# Side-chain swaps in a minibinder against a phage protein

The binder covers a surface of its target, a phage protein, where a helix lies beside a strand and its flanking loops. The binder, 79 residues long, meets it with its first helix, a strand and nearby loops.

Target sequence: MKIKIEKEMNLPELIQWAWDNPKLSGNKRFYSNDVERNCCVTFDVDSILCNVTGYVSINDKFTVQEEI

Starting binder: HQEQEELEEEIRRMRKKIILAIVSAKIELGLPANFQVSVESTSSELKSFVERNFPSPESESARNELIEMVKELEKLENQ

Co-folded model of the target and the binder:
Amino acid sequence: MKIKIEKEMNLPELIQWAWDNPKLSGNKRFYSNDVERNCCVTFDVDSILCNVTGYVSINDKFTVQEEI
Amino acid sequence: HQEQEELEEEIRRMRKKIILAIVSAKIELGLPANFQVSVESTSSELKSFVERNFPSPESESARNELIEMVKELEKLENQ
């Protein structure tokens, strides 16, 4: 059984992670941990195109799951 | 054929580097967040993106640094 871990990362880190993990990021939505800011990041099926909407600040973090 | 593959890989790495620098600069400067970026963007497309997204005097230093990176990408594209 694979172990799932969570990572927090900022927006540049999320984008790099998505490029490195297209099966986990493709066609997915990622919301900032600050729900009042309502920042949404999406990636297309191959994680080639990244779309950012809403409000992003230096303090916004995103949580992703990885399996080890 | 192998030299062309290495060049294409270097170009892709440079595109990614520029995109991450753009996003980091937008966040640091508190610029608007509604944007779209692609790892397949050419130097011309990235230049247009930087010029549109860093227009004000307080973003001019970041804009100039990003444009220099885009010029480096352009040189790679034209090899």
């Amino acid at each position: 059984m694979k172990i799932k871990i969570e990572k927090e990362m900022n927006l540049p880190e999320l984008i790099q992670w998505a490029w490195d993990n297209p099966k986990l990021s493709g066609n997915k939505r990622f919301y900032s941990n600050d729900v009042e800011r309502n920042c949404c990041v999406t990636f297309d099926v191959d994680s080639i195109l990244c779309n950012v909407t809403g409000y992003v600040s230096i303090n916004d973090k995103f949580t992703v799951q990885e399996e080890i | 054929h192998q030299e062309q593959e290495e060049l294409e890989e270097e170009i892709r790495r440079m595109r990614k580097k520029i995109i991450l620098a753009i996003v980091s600069a937008k966040i640091e400067l508190g610029l608007p967040a509604n944007f779209q970026v692609s790892v397949e963007s050419t130097s011309s497309e990235l230049k247009s993106f930087v010029e549109r997204n860093f227009p004000s005097p307080e973003s001019e230093s970041a804009r100039n640094e990003l444009i220099e990176m885009v010029k480096e990408l352009e040189k790679l594209e034209n090899q």

All structures are computed, and every effect comes from comparing predicted interfaces rather than from measurement. Each variant is built on, and compared with, the best design so far. Residues belong to the binder unless assigned to the target.

## p.Ile27Met + p.Ala33Leu + p.Phe35Leu

What happens when helix, loop and strand exchange hydrophobic side chains?

The variant is predicted to bind more weakly. Met27 loses isoleucine's contacts with target Val56 and Ser57, and Leu33 loses target Tyr55, while Leu35 preserves the strand contacts. Thinner coverage of the target loop may be the cost.

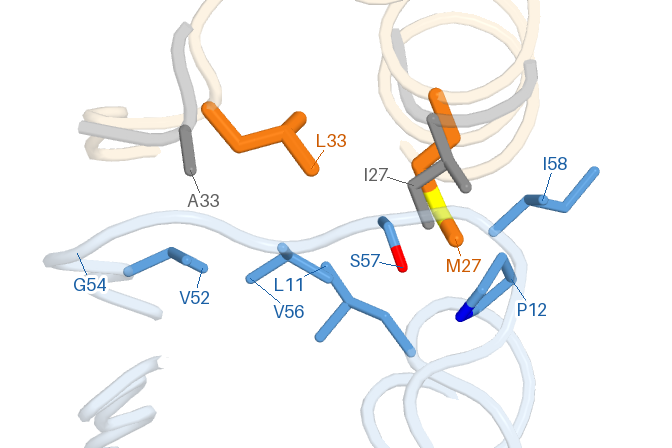
p.Ile27Met + p.Ala33Leu near target Leu11 and Val56, with old side chains gray, new ones orange and target residues blue. Only one of the repeated predictions is pictured each time, with dashes for its possible hydrogen bonds; the discussion ignores those that don't recur across predictions.

## p.Ile27Phe + p.Ala33Phe + p.Glu40Ile

How do two aromatic rings and an isoleucine fare?

They are predicted to destabilize the complex greatly. Phe27 keeps its partners and Phe33 trades target Tyr55 for Leu11 and Val52. However, Ile40 only grazes target Ile48, and Asn34 loses its hydrogen bond to the backbone of target Gly54. The rings may crowd the loop.

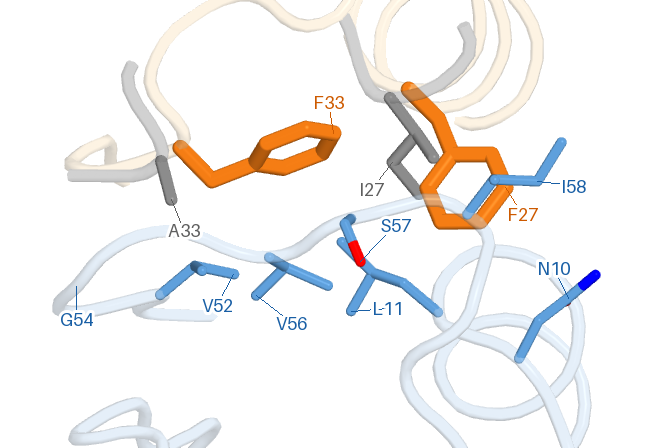
p.Ile27Phe + p.Ala33Phe near target Leu11, Gly54 and Val56.

## p.Lys16Arg + p.Val23Asn

What do arginine and asparagine do in the first helix?

Together they are predicted to impair binding severely, and the model cannot place the binder reliably. Val23 rested against target Leu11, Pro12 and Ile15, a nonpolar patch that probably suits a polar amide poorly.

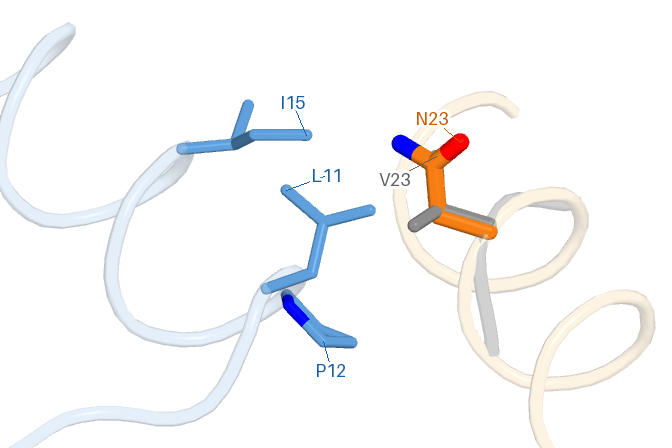
p.Val23Asn beside target Leu11, Pro12 and Ile15.

## p.Lys16Arg + p.Phe35Tyr

What if that arginine comes with a strand tyrosine?

This pair is predicted to stabilize the complex, and both swaps carry forward. Arg16 lies against target Trp19, as lysine did, and adds a salt bridge to target Asp20. Tyr35 retains phenylalanine's packing and backbone hydrogen bond with target Val52. The bridge is a plausible explanation, though neither swap is tested alone.

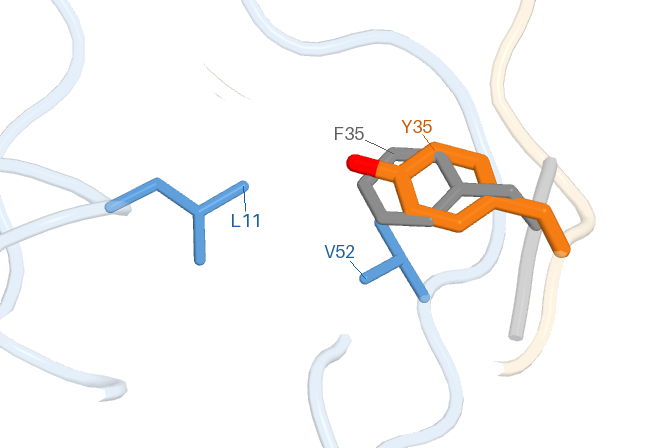
p.Phe35Tyr beside target Leu11 and Val52.

## p.Pro32Ile + p.Val37Trp

How does added bulk in loop and strand affect the complex?

Much weaker binding is predicted. Ile32 gains target Leu11 and Val56, and Trp37 adds packing on target Ile15, Cys50 and Val52. Yet Arg16 loses its salt bridge and Ile27 loses target Val56, suggesting that the new contacts displace useful ones.

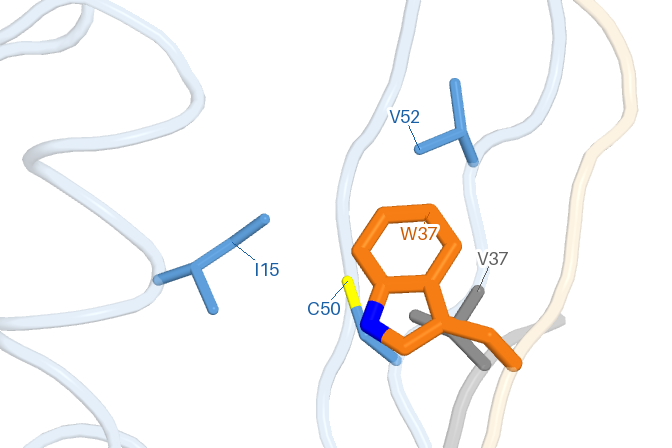
p.Val37Trp among target Ile15, Cys50 and Val52.

## p.Leu20Met + p.Tyr35Leu + p.Val37Asn

What follows from one helix swap and two strand swaps?

The three are predicted to destabilize the complex markedly. Met20 adds target Gln16, and the strand keeps its backbone bonds to target Cys50 and Val52, but the Arg16 bridge disappears. Asparagine also favors strands less than valine does, which may contribute.

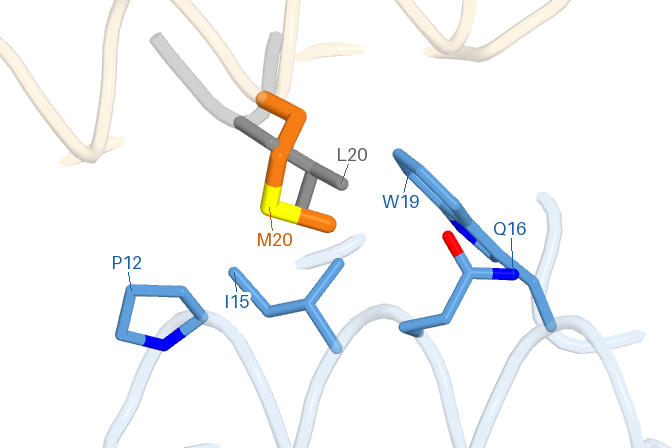
p.Leu20Met beside target Pro12, Ile15, Gln16 and Trp19.

## p.Pro32Leu + p.Gln36Trp + p.Val39Met

How do larger residues in and around the strand perform?

They are predicted to impair binding. Leu32 gains target Tyr55, Trp36 reaches target Asn51 as well as Leu49, and Met39 keeps valine's contacts with target Trp19 and Ile48. These contacts do not explain the decline.

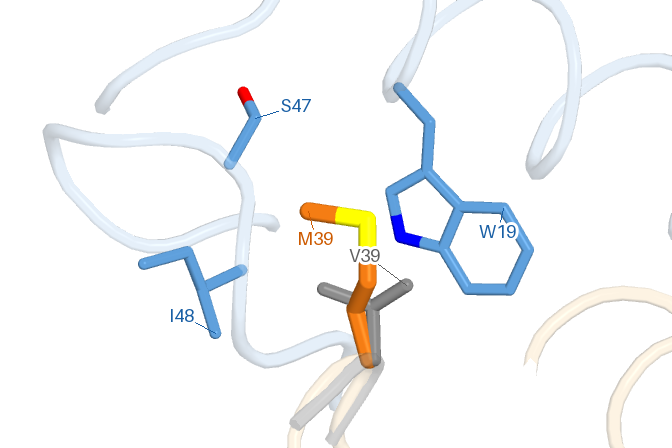
p.Val39Met near target Trp19, Ser47 and Ile48.

## p.Arg16Phe + p.Asn34Thr

What comes of a helix phenylalanine and a loop threonine?

This variant is predicted to bind far more weakly. Phe16 touches target Gln16 and Trp19 but cannot form a salt bridge, while Thr34 preserves the bond to target Gly54. Target Trp19 loses Leu20 and gains Val37, hinting at a shifted fit.

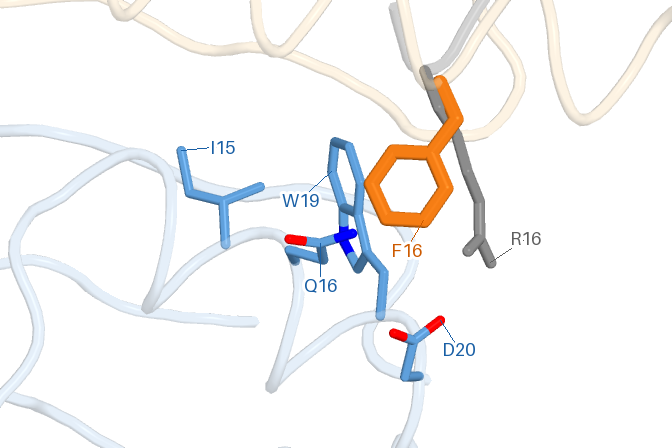
p.Arg16Phe near target Gln16, Trp19 and Asp20.

## p.Arg16Trp + p.Glu40Trp

What happens when tryptophans replace two charged residues?

The model predicts that they strongly destabilize the complex. Trp16 and Trp40 still meet target Trp19 and Ile48, respectively, but the salt bridge and Leu20's contact with target Trp19 vanish. New contacts from Gln36 and Val37 apparently cannot compensate.

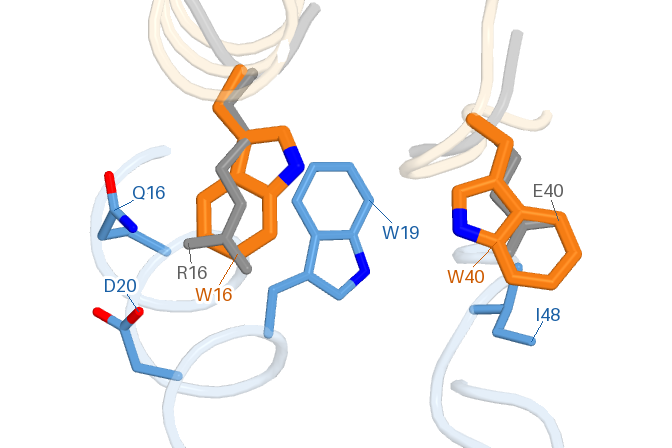
p.Arg16Trp + p.Glu40Trp with target Trp19, Asp20 and Ile48.

## p.Gln4Arg + p.Ile11Leu + p.Ala33Gln

How does a loop glutamine fare alongside two helix swaps?

The variant is predicted to bind more tightly, and all three swaps are kept. Positions 4 and 11 have no persistent target contact before or after. Where alanine touched target Tyr55, Gln33 lies against target Leu11 and Val56 and forms backbone hydrogen bonds with target Thr53 and Gly54. A better-seated loop may underlie the gain, although the helix swaps could contribute.

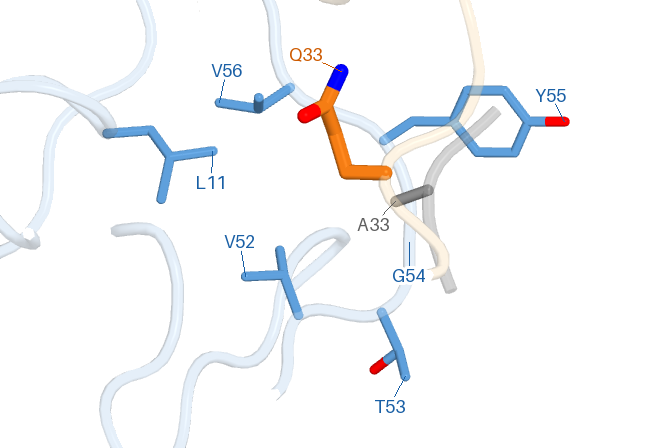
p.Ala33Gln near target Leu11, Thr53, Gly54 and Val56.

## p.Arg16Lys + p.Ile19Arg

What if lysine returns and arginine moves one helical turn along?

This is predicted to impair binding drastically, leaving no dependable model of the complex. Both original residues leaned on target Trp19. Lys16 was compatible with the starting pose, so suspicion falls on putting a charge in place of hydrophobic Ile19.

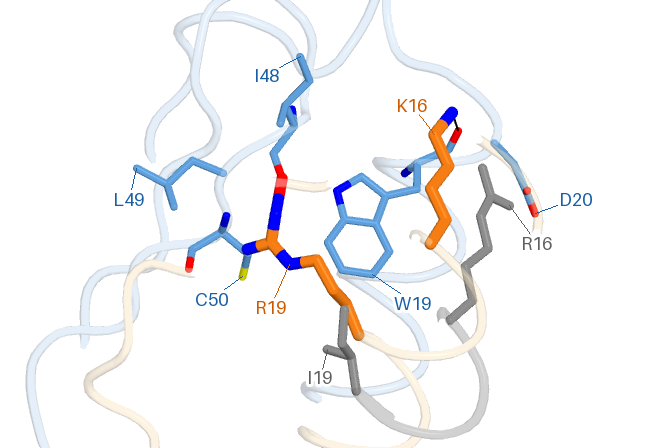
p.Arg16Lys + p.Ile19Arg near target Trp19, Asp20 and Ile48.

## p.Arg16Leu + p.Ile27Tyr + p.Val37Leu

What is the effect of two leucines and a helix tyrosine?

They are predicted to destabilize the complex substantially. Tyr27 adds hydrogen bonds to the backbone of target Ser57, Ile58 and Asp60, and Leu37 stays paired with target Cys50. However, Leu16 cannot bridge to target Asp20, and Leu20, Pro32 and Gln33 each lose a contact, losses that seem to outweigh the new bonds.

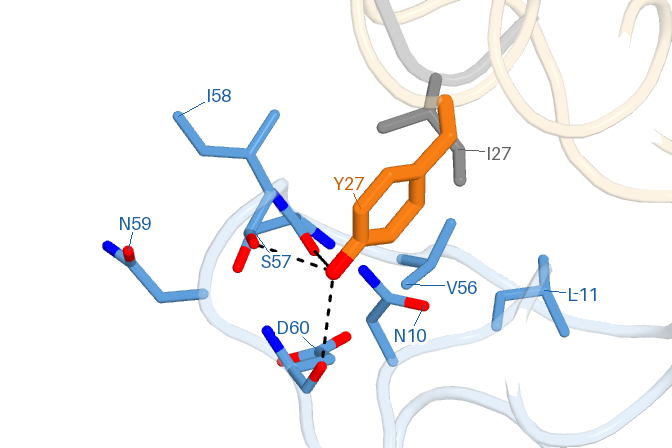
p.Ile27Tyr beside target Ser57, Ile58 and Asp60.

## p.Arg16Phe + p.Ile19Phe + p.Leu20Met

How does the helix respond to three neighboring hydrophobic replacements?

Binding is predicted to be much weaker. All three positions lose target Trp19, the salt bridge goes, and Ile27 leaves target Leu11 and Pro12. The helix appears to slip out of its seat.

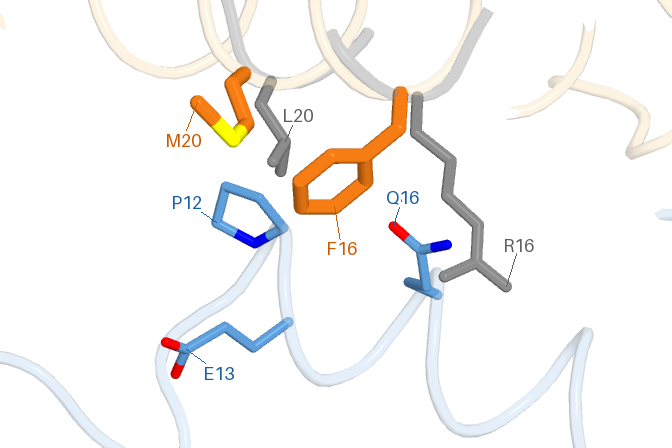
p.Arg16Phe + p.Leu20Met near target Pro12, Glu13 and Gln16, with the old binder superimposed on the new pose.

## p.Val23Ala + p.Asn34Pro + p.Tyr35His

What do a smaller helix residue and an altered strand entrance do?

The combination is predicted to impair binding heavily. All three new residues merely brush the target. Hydrogen bonds to target Val52, Thr53 and Gly54 are lost, along with the Arg16 bridge. Proline lacks both asparagine's amide and a backbone NH, so it may disrupt this junction.

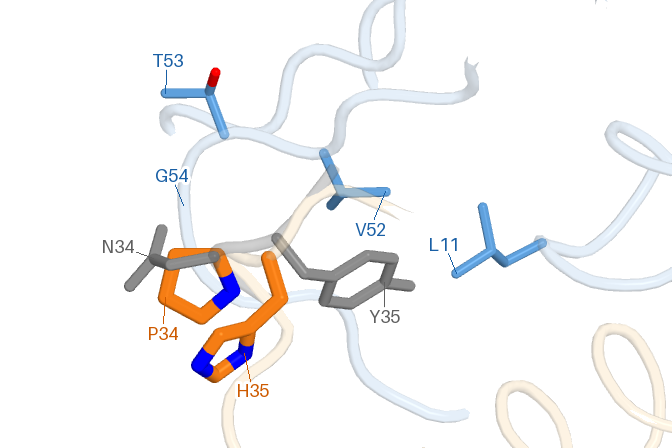
p.Asn34Pro + p.Tyr35His near target Val52, Thr53 and Gly54.

## p.Leu20Thr + p.Gln36Tyr

How do a helix threonine and a strand tyrosine perform?

Weaker binding is predicted. Thr20 exchanges leucine's packing on target Pro12, Ile15, Gln16 and Trp19 for a hydrogen bond to target Gln16. Arg16 also bonds to that glutamine, and Tyr36 adds target Asn51. These gains probably cannot replace the hydrophobic contact.

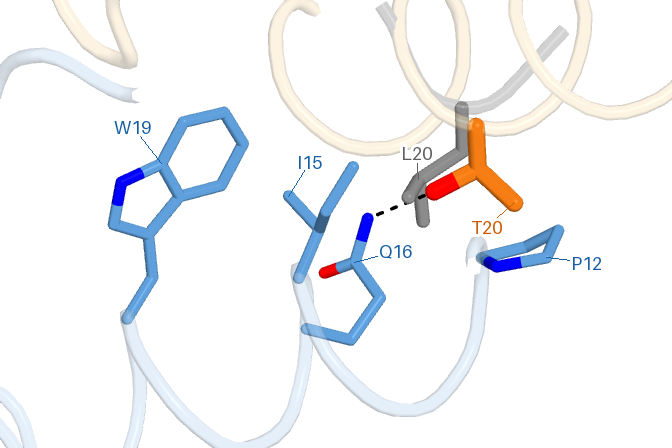
p.Leu20Thr beside target Pro12, Ile15, Gln16 and Trp19.

## p.Met14Gln + p.Val23Ala + p.Asn53Gln

What if alanine at 23 accompanies a glutamine in each of two helices?

The trio is predicted to improve binding and is carried forward. Positions 14 and 53 make no lasting target contact either way. Ala23 keeps only target Leu11, and Asn34 gains a backbone bond to target Val52, while Ile27 loses target Leu11 and Gln33 its bond to target Thr53. The smaller residue may let the binder resettle, but these mixed changes leave the cause uncertain.

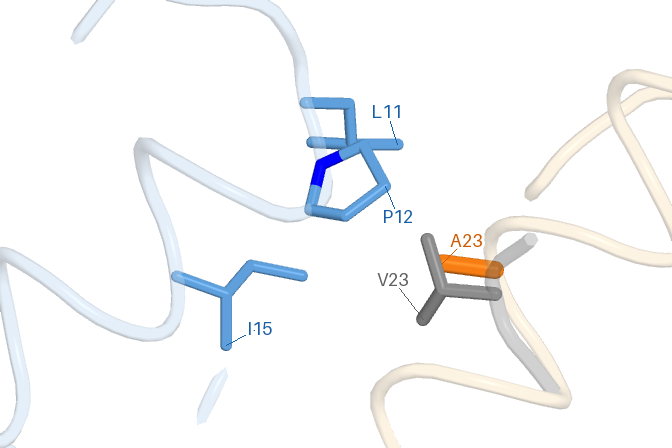
p.Val23Ala beside target Leu11, Pro12 and Ile15.

## p.Gln33Gly + p.Glu40Leu

What happens when the loops receive glycine and leucine?

The swaps are predicted to destabilize the complex sharply. Gly33 keeps the backbone bond to target Gly54 but gives up packing on target Leu11, Val52 and Val56. Leu40 still touches target Ile48. Although Ala23 and Ile27 gain contacts, Arg16 loses its bridge, and glycine may loosen the loop.

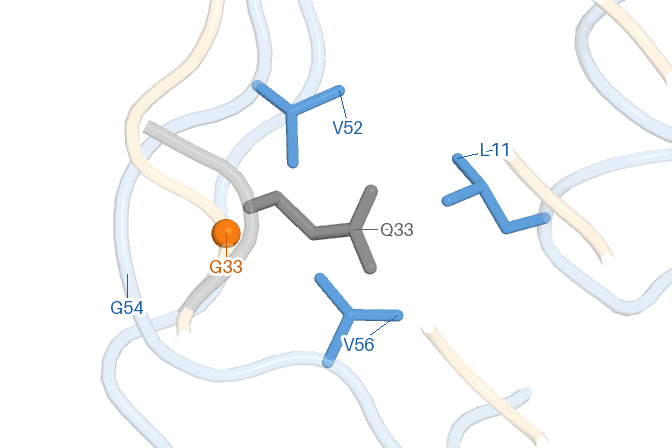
p.Gln33Gly near target Leu11, Val52, Gly54 and Val56.

## What this target wants from a binder

The best design overall is the one completed by p.Met14Gln + p.Val23Ala + p.Asn53Gln. Its interface is modelled with confidence, and it is predicted to bind far more tightly than the start.

Final binder: HQEREELEEELRRQRRKIILAIASAKIELGLPQNYQVSVESTSSELKSFVERQFPSPESESARNELIEMVKELEKLENQ

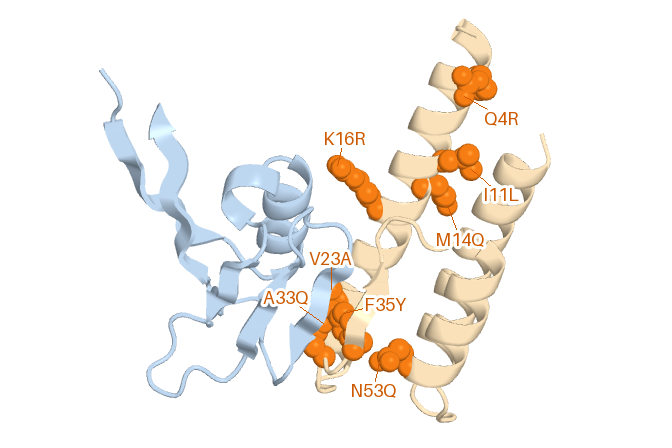
The whole final complex, with the target pale blue, the binder pale orange and side chains that differ from the start as orange spheres.

Because the swaps came in groups, individual preferences remain inferences. On the helix, the predictions favor Arg16 reaching across target Trp19 to Asp20. They also favor aliphatic Ile19 and Leu20 against target Trp19, a small nonpolar residue at 23 by target Leu11, and Ile27 against target Pro12 and Val56 to Ile58.

In the loop and strand, they favor Gln33 for packing, Asn34 for its bond to target Gly54, and aromatic Tyr35 on target Val52. The backbones of Tyr35, Val37 and Val39 pair with target Val52, Cys50 and Ile48, while Glu40 rests on target Ile48.

The predictions discourage hydrophobic residues at 16, charged or polar ones at 19, 20 and 23, glycine at 33, proline at 34, and added bulk at 27 or 37. Extra contacts do not make up for a lost salt bridge in any variant tried.